The target is a bacterial Na+-translocating membrane potential-generating system MpsC domain-containing protein.

Target sequence, whose residues carry no prefix: MEKTRGQLEAQISDAVIRFEKEYMGRGPLETKTYILDDLVVVRLKGVLTRAECQLAESTDAYNGRDLIKRMRHALLEKGRPMLDAIIHDILGTRVKSLHTDLSTITGERIIIFSLESRPEALPE

Starting antibody Fv, with heavy (H:) and light (L:) chains each numbered sequentially: VH: QVQLQESGPGLVKPSETLSLTCTVSGFSLSDYFLHWVRQAPGKGLEWLGVIEYEGFTLYNTPFTSRLTISVDTSKNQFSLKLSSVTAADTAVYYCARGTLFYPDHWGQGTLVTVSS VL: EIVLTQSPDFQSVTPKEKVTITCRASQSVGIWLHWYQQKPDQSPKLLIKHISDLLSGIPSRFSGSGSGTDFTLTINSLEAEDAATYYCQQFDILTSTFGQGTKLEIK

Modelled complex:
């Protein structure tokens, strides 16, 4: 039986949660995935530790928020083959590009996968 | 047709380095992850690690200090080196291709015996 | 680290009968639980990926089911060629492990 859009979205969320826990060191509090034709948007809440939240709120000469963003970005880029593999395994379509940013104010990360084509696994 | 073939010495002395090469054909290395798995005589399967064509690598935890996996895309080959071997490293070694999550096509395997 | 425990370790079976092999994970593995068949002196062969997705060319008498930590491989009408060792396998994003194997022999 073919999987629904919601089932595919839930599988991607589960895999990204596992990636965040095992590779990034902290699982998110909430995760929501949207498959929009040839785009996959993953919204993750609660990805900062308490220490990182405190650093982001402190005043200092080095801009704690920028340091957290650069460090988190570098780690995610190193693990990018795992994220690309998750999408390919679940949707059967390769990732063309990945776009992401982290809000140090809310502790939210958004990941957008741009796919090479609309997944054939996607119903409608 | 997908083919993977392991090659290397069948006998390695204790404390030396075990070195194997997997030669592949019938698929593009850029499309797949490449796994090494071993099986001691009479025992089960043990995953060693995985590599993809740009060099991203994961190793099974007990092997992180001794294992190196590498790929040479110009030769359609990927390789395994396991240092400081003991009799416990005697096994049939398989190369395989697949996704990150599972190997789907396996080589025939090559027995490597660690013995004085 | 996720340990996969198969049951039974060994089973002597009669052709045409239904055979059930279980795999229990020490932690949830999502959909990333797969099954392999290994005949004597041969390489492992992928039978089922993602719990229940049969690979092309695998007979329909094979099926997989389960969720969370408890998984089952079923052979509905055993044939003599099914005498082999069966392994479950998982991936926890950083490492992969196999179950210890279940050997089926024909009576």
């Amino acid at each position: 039986m073919e999987k629904t859009r919601g089932q595919l979205e839930a599988q991607i969320s589960d895999a990204v949660i596992r990636f965040e826990k095992e590779y990034m060191g902290r699982g998110p509090l909430e995760t929501k995935t949207y498959i929009l034709d040839d785009l996959v948007v993953v919204r993750l809440k609660g990805v900062l530790t308490r220490a990182e939240c405190q650093l982001a709120e402190s005043t200092d000469a080095y801009n704690g928020r920028d340091l957290i963003k650069r460090m988190r970005h570098a780690l995610l880029e190193k693990g990018r083959p795992m994220l690309d593999a998750i999408i390919h395994d679940i949707l059967g379509t390769r990732v063309k590009s990945l776009h992401t940013d982290l809000s140090t104010i809310t502790g939210e990360r958004i990941i957008i996968f741009s796919l090479e084509s609309r997944p054939e696994a996607l119903p409608e | 047709q997908v083919q993977l073939q392991e090659s290397g010495p069948g006998l390695v002395k204790p404390s030396e380095t075990l070195s194997l090469t997997c030669t592949v054909s019938g698929f593009s290395l850029s499309d797949y992850f490449l796994h090494w798995v071993r099986q001691a005589p009479g025992k089960g399967l043990e995953w060693l690690g995985v590599i993809e064509y740009e060099g991203f690598t994961l190793y099974n935890t007990p092997f992180t200090s001794r294992l190196t996996i590498s790929v040479d895309t110009s030769k359609n080959q990927f390789s395994l080196k396991l240092s400081s071997v003991t009799a416990a490293d005697t096994a049939v070694y398989y190369c395989a291709r697949g996704t990150l999550f599972y190997p789907d096509h396996w080589g025939q395997g090559t027995l490597v015996t660690v013995s004085s | 680290e996720i340990v996969l425990t198969q049951s039974p370790d060994f089973q002597s079976v009669t052709p045409k009968e239904k055979v059930t092999i279980t795999c229990r994970a020490s932690q949830s593995v999502g959909i990333w639980l797969h099954w392999y068949q290994q005949k004597p002196d041969q390489s492992p062969k992928l039978l089922i990926k993602h719990i229940s997705d049969l690979l092309s060319g695998i007979p329909s008498r094979f099926s997989g089911s389960g969720s969370g930590t408890d998984f089952t491989l079923t052979i509905n009408s055993l044939e003599a060629e099914d005498a082999a060792t069966y392994y479950c396998q998982q991936f926890d994003i950083l490492t992969s492990t196999f179950g210890q194997g279940t050997k089926l022999e024909i009576k």

All structures and binding outcomes here are computed predictions, and none comes from an experiment.

What happens when L:G30D puts an aspartate into CDR-L1?

Predicted affinity falls sharply. L:Gly30 only grazes target Asp14 and Arg18, and with aspartate in its place the complex cannot be modelled reliably. The new side chain may lack room or be repelled by Asp14. The starting design remains the parent sequence, the best design so far and the one each candidate is made from.

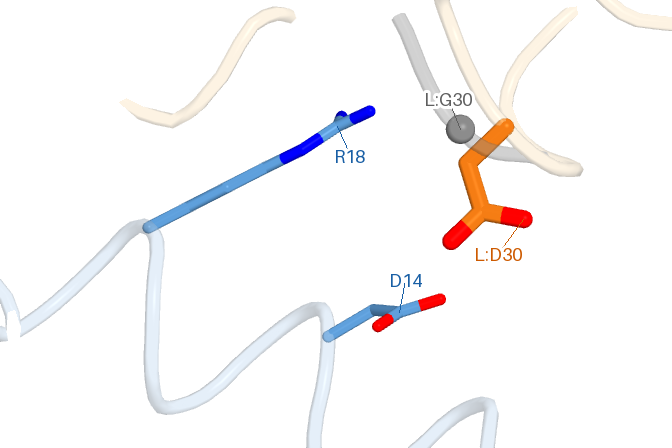
L:G30D is shown beside target Asp14 and Arg18, with the old residue in gray, the new one in orange and target residues in blue. These views use one predicted model apiece and draw its polar contacts as dashes; the text goes by what most predictions agree on, which may be fewer bonds.

How does L:W32S, a much smaller side chain in the same loop, fare?

This candidate is far inferior by the score and is dropped. L:Trp32 rests against target Ala15 and Ile90 and hydrogen-bonds to Asp89, whereas the serine variant finds no convincing placement. Serine is probably too short to reach these partners.

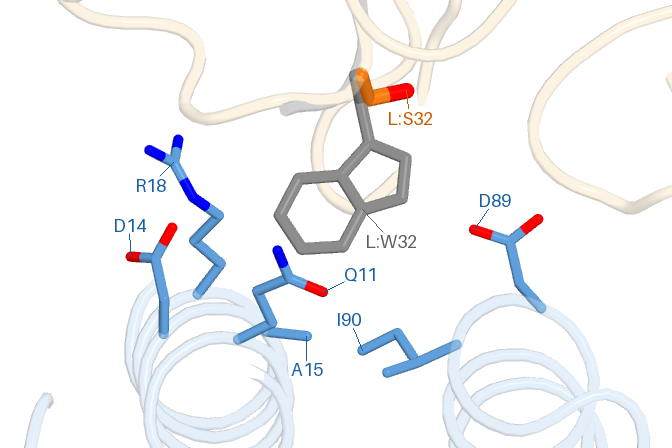
L:W32S is overlaid on the parent's pose, among target Gln11, Asp14, Ala15, Arg18, Asp89 and Ile90.

What does the negative charge of L:S28E do in CDR-L1?

Predicted affinity is essentially unchanged, so the parent sequence stays. L:Ser28 hydrogen-bonds to target Arg18 through both backbone and side chain. Glutamate keeps only the backbone bond and, despite its complementary charge, forms no salt bridge with the arginine.

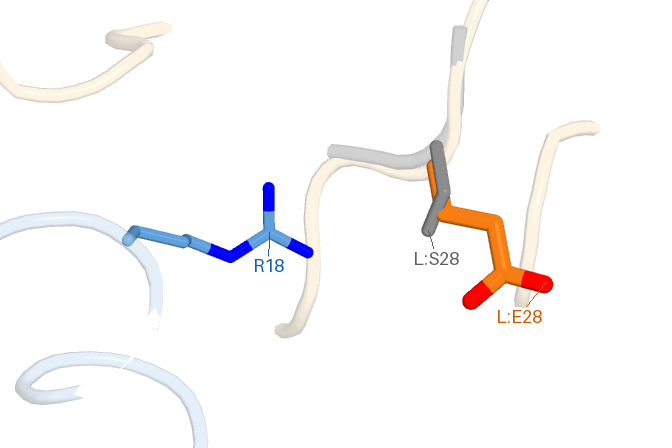
L:S28E appears next to target Arg18.

What comes of exchanging one aromatic residue for another with L:W32Y?

Predicted affinity falls steeply, and tryptophan is retained. No trustworthy model of the complex emerges with tyrosine. Taken with the serine result, this suggests that lying against target Ala15 and Ile90 while bonding to Asp89 depends on the particular shape of the indole and the position of its NH group.

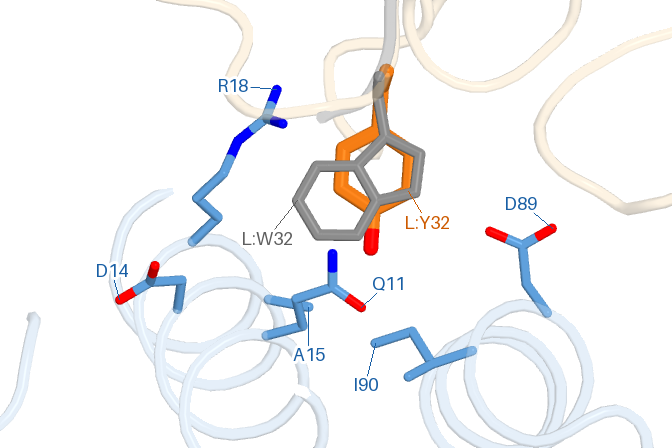
L:W32Y is drawn with target Gln11, Asp14, Ala15, Arg18, Asp89 and Ile90.

How does CDR-L1 respond to the positive charge of L:G30K?

The candidate is much inferior by the score and is set aside. Where glycine lightly brushes target Asp14 and Arg18, lysine leaves the binding arrangement uncertain. Since both charges fare badly, tight space or a backbone shape that needs glycine is a likelier explanation than charge alone.

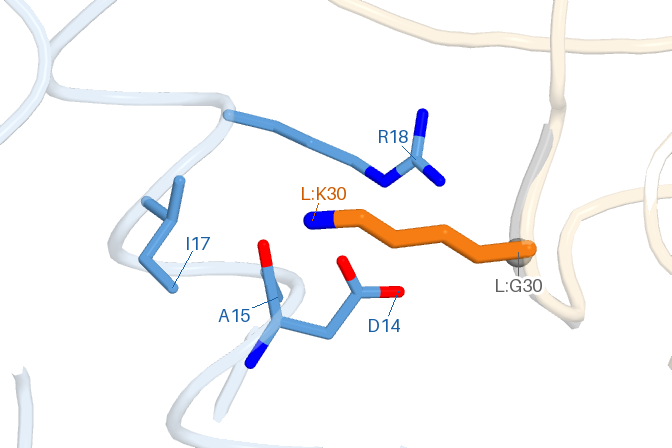
L:G30K is superimposed on the parent's pose, near target Asp14, Ala15, Ile17 and Arg18.

What is the effect of L:L94I in CDR-L3?

Predicted affinity rises, and this candidate becomes the parent sequence. Leucine and isoleucine both lie against target Glu22, so the contacts do not explain the gain. Isoleucine branches closer to the backbone, which might steady the loop or fit the nonpolar stretch of the glutamate more closely.

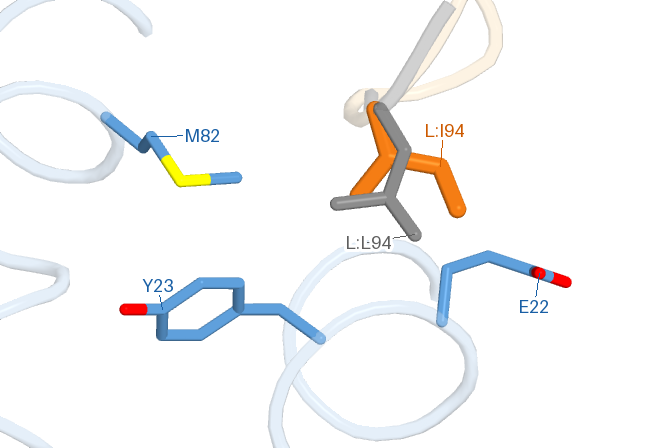
L:L94I is shown with target Glu22, Tyr23 and Met82.

How does H:F101L, in CDR-H3, compare with the parent sequence?

It is far inferior by the score and is not kept. H:Phe101 spreads across target Ala85, Ile86 and Asp89, but the leucine variant cannot be positioned with confidence. Hydrophobic character alone seems insufficient here, and the broad, flat ring may be what suits this helical surface.

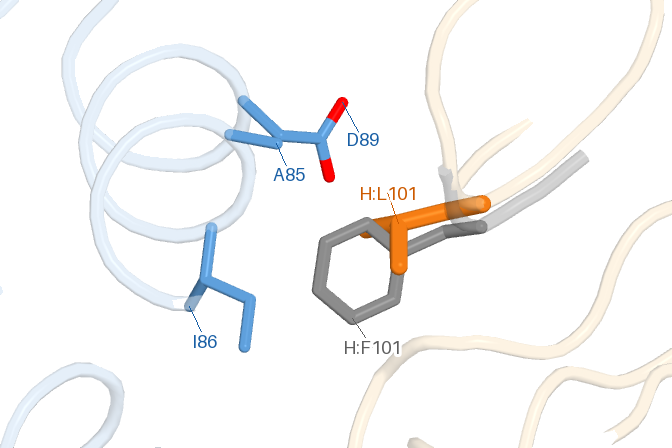
H:F101L faces target Ala85, Ile86 and Asp89.

And what about H:Y102H, at the next position in that loop?

The two designs are about level by the score, and tyrosine stays. Either ring makes only glancing contact with target Asp89, which suggests that this position lies at the margin of the interface.

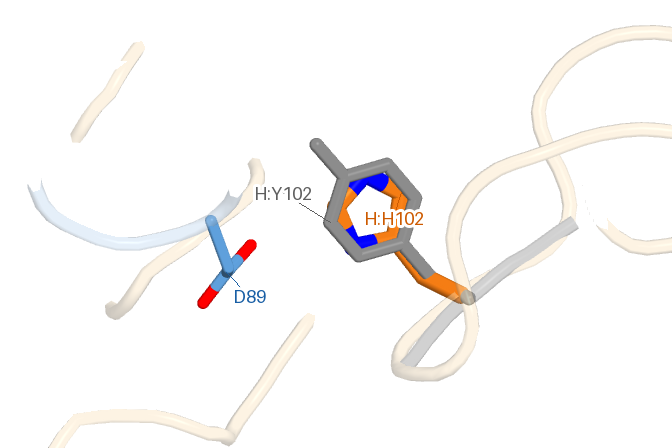
H:Y102H is pictured with target Asp89.

What follows from L:H50Y in CDR-L2?

Predicted affinity falls a long way, leaving the parent sequence as it is. L:His50 sits against target Asp89 and hydrogen-bonds to it, while the tyrosine candidate yields no dependable complex. Tyrosine can also donate a hydrogen bond, but its longer reach may put the donor in the wrong place or crowd its neighbours.

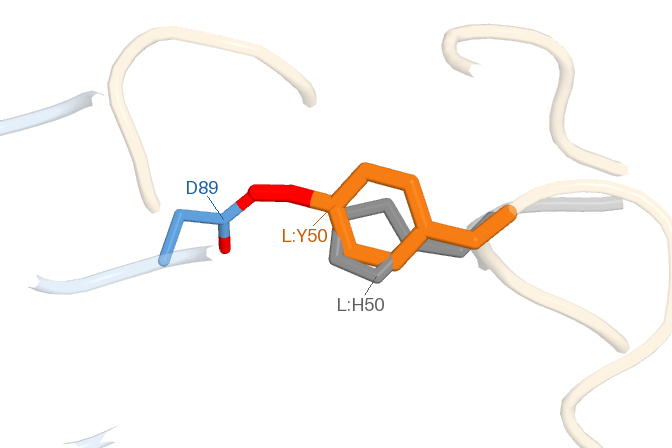
L:H50Y is seen beside target Asp89.

How do the paired substitutions L:S28D/L:I94A, in CDR-L1 and CDR-L3, turn out?

Together they are inferior by the score, and neither is carried forward. L:Asp28 keeps the backbone bond to target Arg18 and replaces serine's side-chain bond with a salt bridge. L:Ala94, however, scarcely reaches target Glu22, where isoleucine makes firm contact. The lost packing may outweigh the new charge pair, though neither substitution is tested alone.

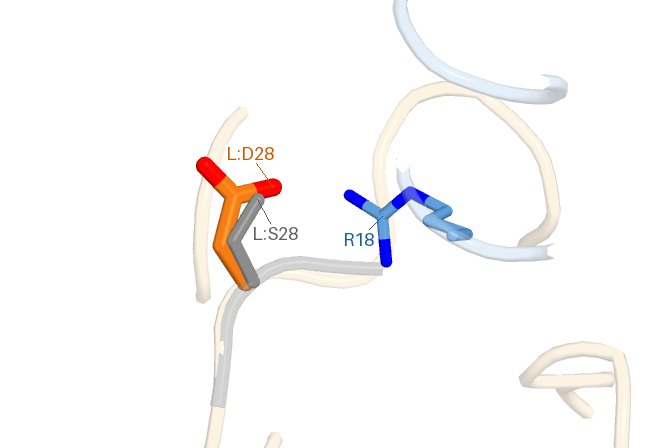
L:S28D is drawn next to target Arg18.

What do H:E52W/H:T99S, in CDR-H2 and CDR-H3, do together?

The candidate is superior by the score, and both substitutions join L:L94I in the parent sequence. H:Trp52 leans on target Pro81, as glutamate does, and H:Ser99, like threonine, only skims target Asp89. Elsewhere, H:Asp31 loses its salt bridge to target Arg94. Aromatic rings often stack well on proline, which could account for the gain, but the two substitutions cannot be separated here.

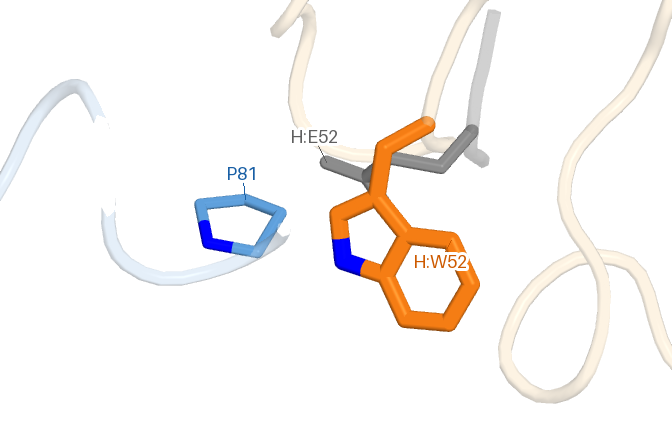
H:E52W is shown against target Pro81.

What happens when H:L100S makes a CDR-H3 residue small and polar?

Predicted affinity falls markedly, so leucine stays. H:Leu100 covers target Met82 and Ala85, whereas serine touches Asp89 instead. The surroundings shift too: H:Phe101 leaves Asp89, both it and L:Phe91 meet Met82, and L:Ile93 reaches target Tyr23. These new contacts apparently cannot replace leucine's cover of the nonpolar patch.

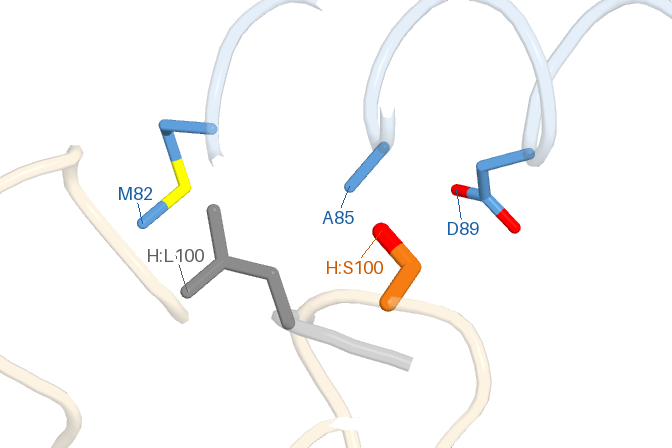
H:L100S appears with target Met82, Ala85 and Asp89.

What is the result of L:H50G, which removes a CDR-L2 side chain?

By the score this candidate is inferior, and histidine is kept. Glycine offers no lasting contact in place of the hydrogen bond and packing with target Asp89, and L:Trp32 also slips off target Ile90. With tyrosine faring badly as well, histidine seems to combine a suitable size with a well-placed hydrogen-bonding group.

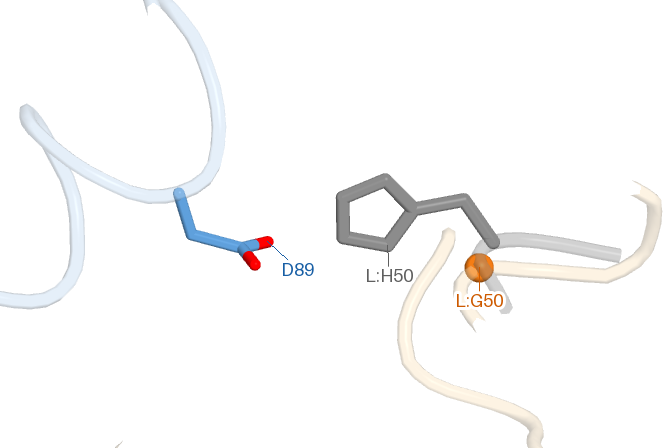
L:H50G is displayed near target Asp89.

How does H:F33V/L:G30E, altering the first CDR of each chain, fare?

Predicted affinity falls heavily, and the pair is discarded. H:Phe33 lies on target Pro81 and Ala85, but valine holds no steady contact. L:Glu30 presses against target Asp14, which glycine hardly touches, bringing like charges together. H:Asp31 does regain its salt bridge to target Arg94. Lost packing and repulsion could both contribute, and harm at L:Gly30 would fit the aspartate and lysine results.

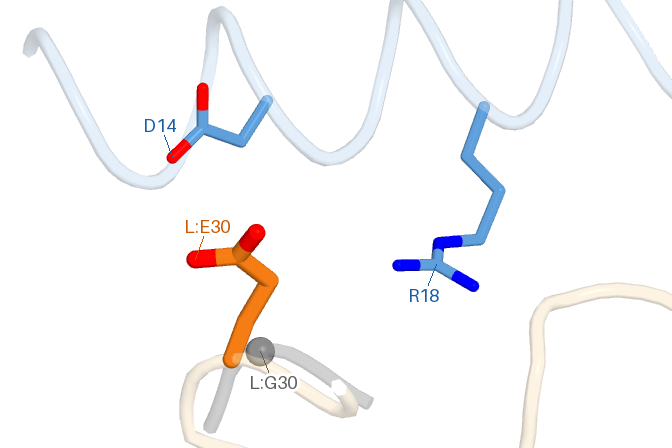
L:G30E is shown with target Asp14 and Arg18.

What does H:F101T, bringing a hydroxyl into CDR-H3, do?

It proves inferior by the score and is not adopted. Threonine touches and hydrogen-bonds to target Asp89 but gives up phenylalanine's contacts with Ala85 and Ile86. H:Ser99 also bonds to Asp89, H:Ser30 gains a backbone bond to target Arg94, and H:Asp31 trades its backbone bond there for a salt bridge. Meanwhile, H:Phe33 and H:Trp52 come away from target Pro81. The added polar interactions do not appear to repay the lost nonpolar packing.

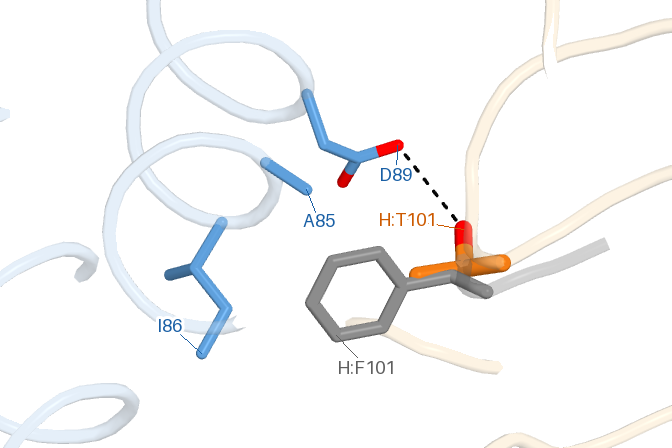
H:F101T is drawn among target Ala85, Ile86 and Asp89.

And H:F101I, a branched hydrophobic residue at the same position?

Predicted affinity falls, and phenylalanine remains. Isoleucine keeps contact with target Asp89 but misses Ala85 and Ile86. L:Trp32 picks up Ile86, while L:Ile93 loses target Phe19. Leucine, threonine and isoleucine all fall short of phenylalanine, pointing to a need for the ring's reach, although the contacts do not reveal why leucine costs the most.

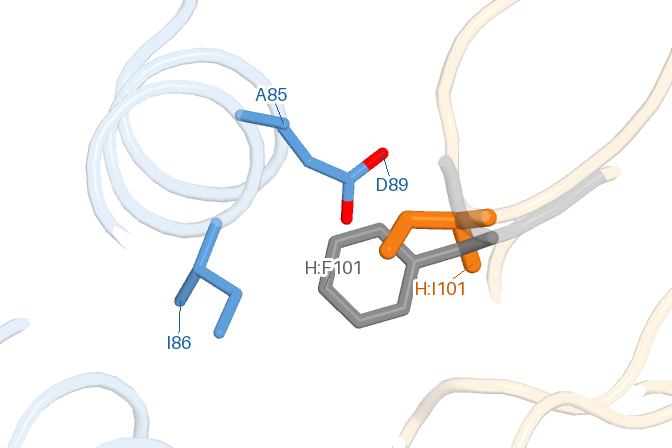
H:F101I is pictured with target Ala85, Ile86 and Asp89.

What comes of L:D92N, which neutralizes a charge in CDR-L3?

Predicted affinity rises, and the substitution is kept. Aspartate and asparagine both make only faint contact with target Glu22, but nearby L:Ile94 now also rests on target Tyr23. Removing a negative charge near the glutamate may ease repulsion and let the loop settle closer.

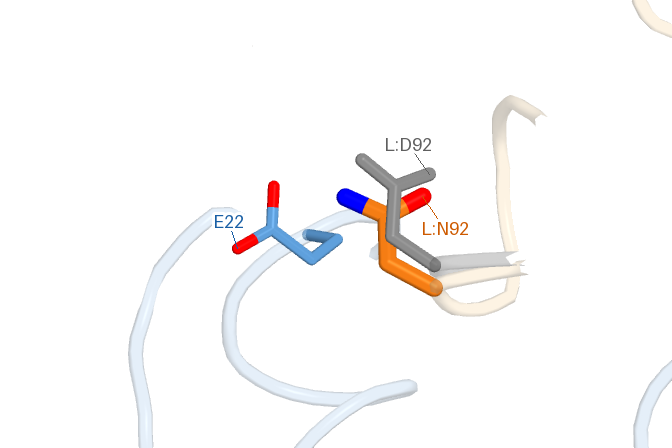
L:D92N is shown near target Glu22.

Which design comes out best overall?

The candidate carrying H:E52W/H:T99S/L:D92N/L:L94I does. It is far superior to the starting design by the score, and its interface is predicted with confidence.

Its sequence is: VH: QVQLQESGPGLVKPSETLSLTCTVSGFSLSDYFLHWVRQAPGKGLEWLGVIWYEGFTLYNTPFTSRLTISVDTSKNQFSLKLSSVTAADTAVYYCARGSLFYPDHWGQGTLVTVSS VL: EIVLTQSPDFQSVTPKEKVTITCRASQSVGIWLHWYQQKPDQSPKLLIKHISDLLSGIPSRFSGSGSGTDFTLTINSLEAEDAATYYCQQFNIITSTFGQGTKLEIK

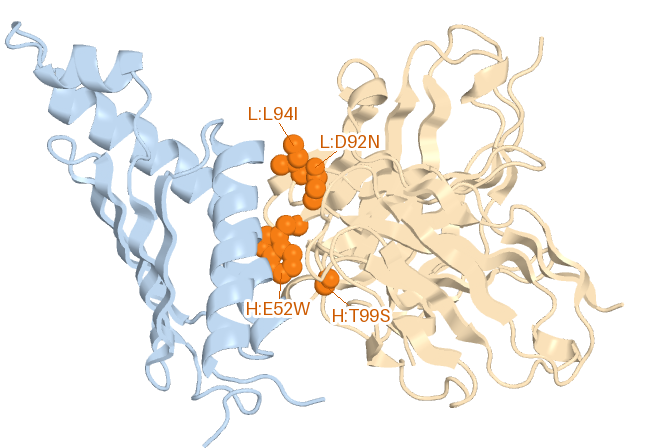
The whole final complex is shown with the target in pale blue, the binder in pale orange and the side chains that differ from the start as orange spheres.

What, then, does this target want from a binder?

The predictions favor large nonpolar side chains over the target's helical patch of Pro81, Met82, Ala85 and Ile86. The clearest evidence is for hydrophobic H:Leu100 and aromatic H:Phe101, which are joined in the final model by H:Phe33, H:Trp52, H:Phe56 and H:Leu58. L:Ile93 links this patch to target Arg18 and Phe19. At target Asp89, the models prefer rings that can both pack and hydrogen-bond, namely L:Trp32 and L:His50. Near target Glu22 and Tyr23, they favor branched L:Ile94 and neutral L:Asn92. Polar support comes from L:Ser28 at target Arg18 and from H:Asp31, whose salt bridge to target Arg94 is present in the final model.

The predictions argue against putting a charged side chain in place of L:Gly30, shrinking the main packing residues, or treating tyrosine as a stand-in for L:Trp32 or L:His50. They also discourage trading packing for extra hydrogen bonds or salt bridges, since predicted affinity falls for the candidates that make that exchange.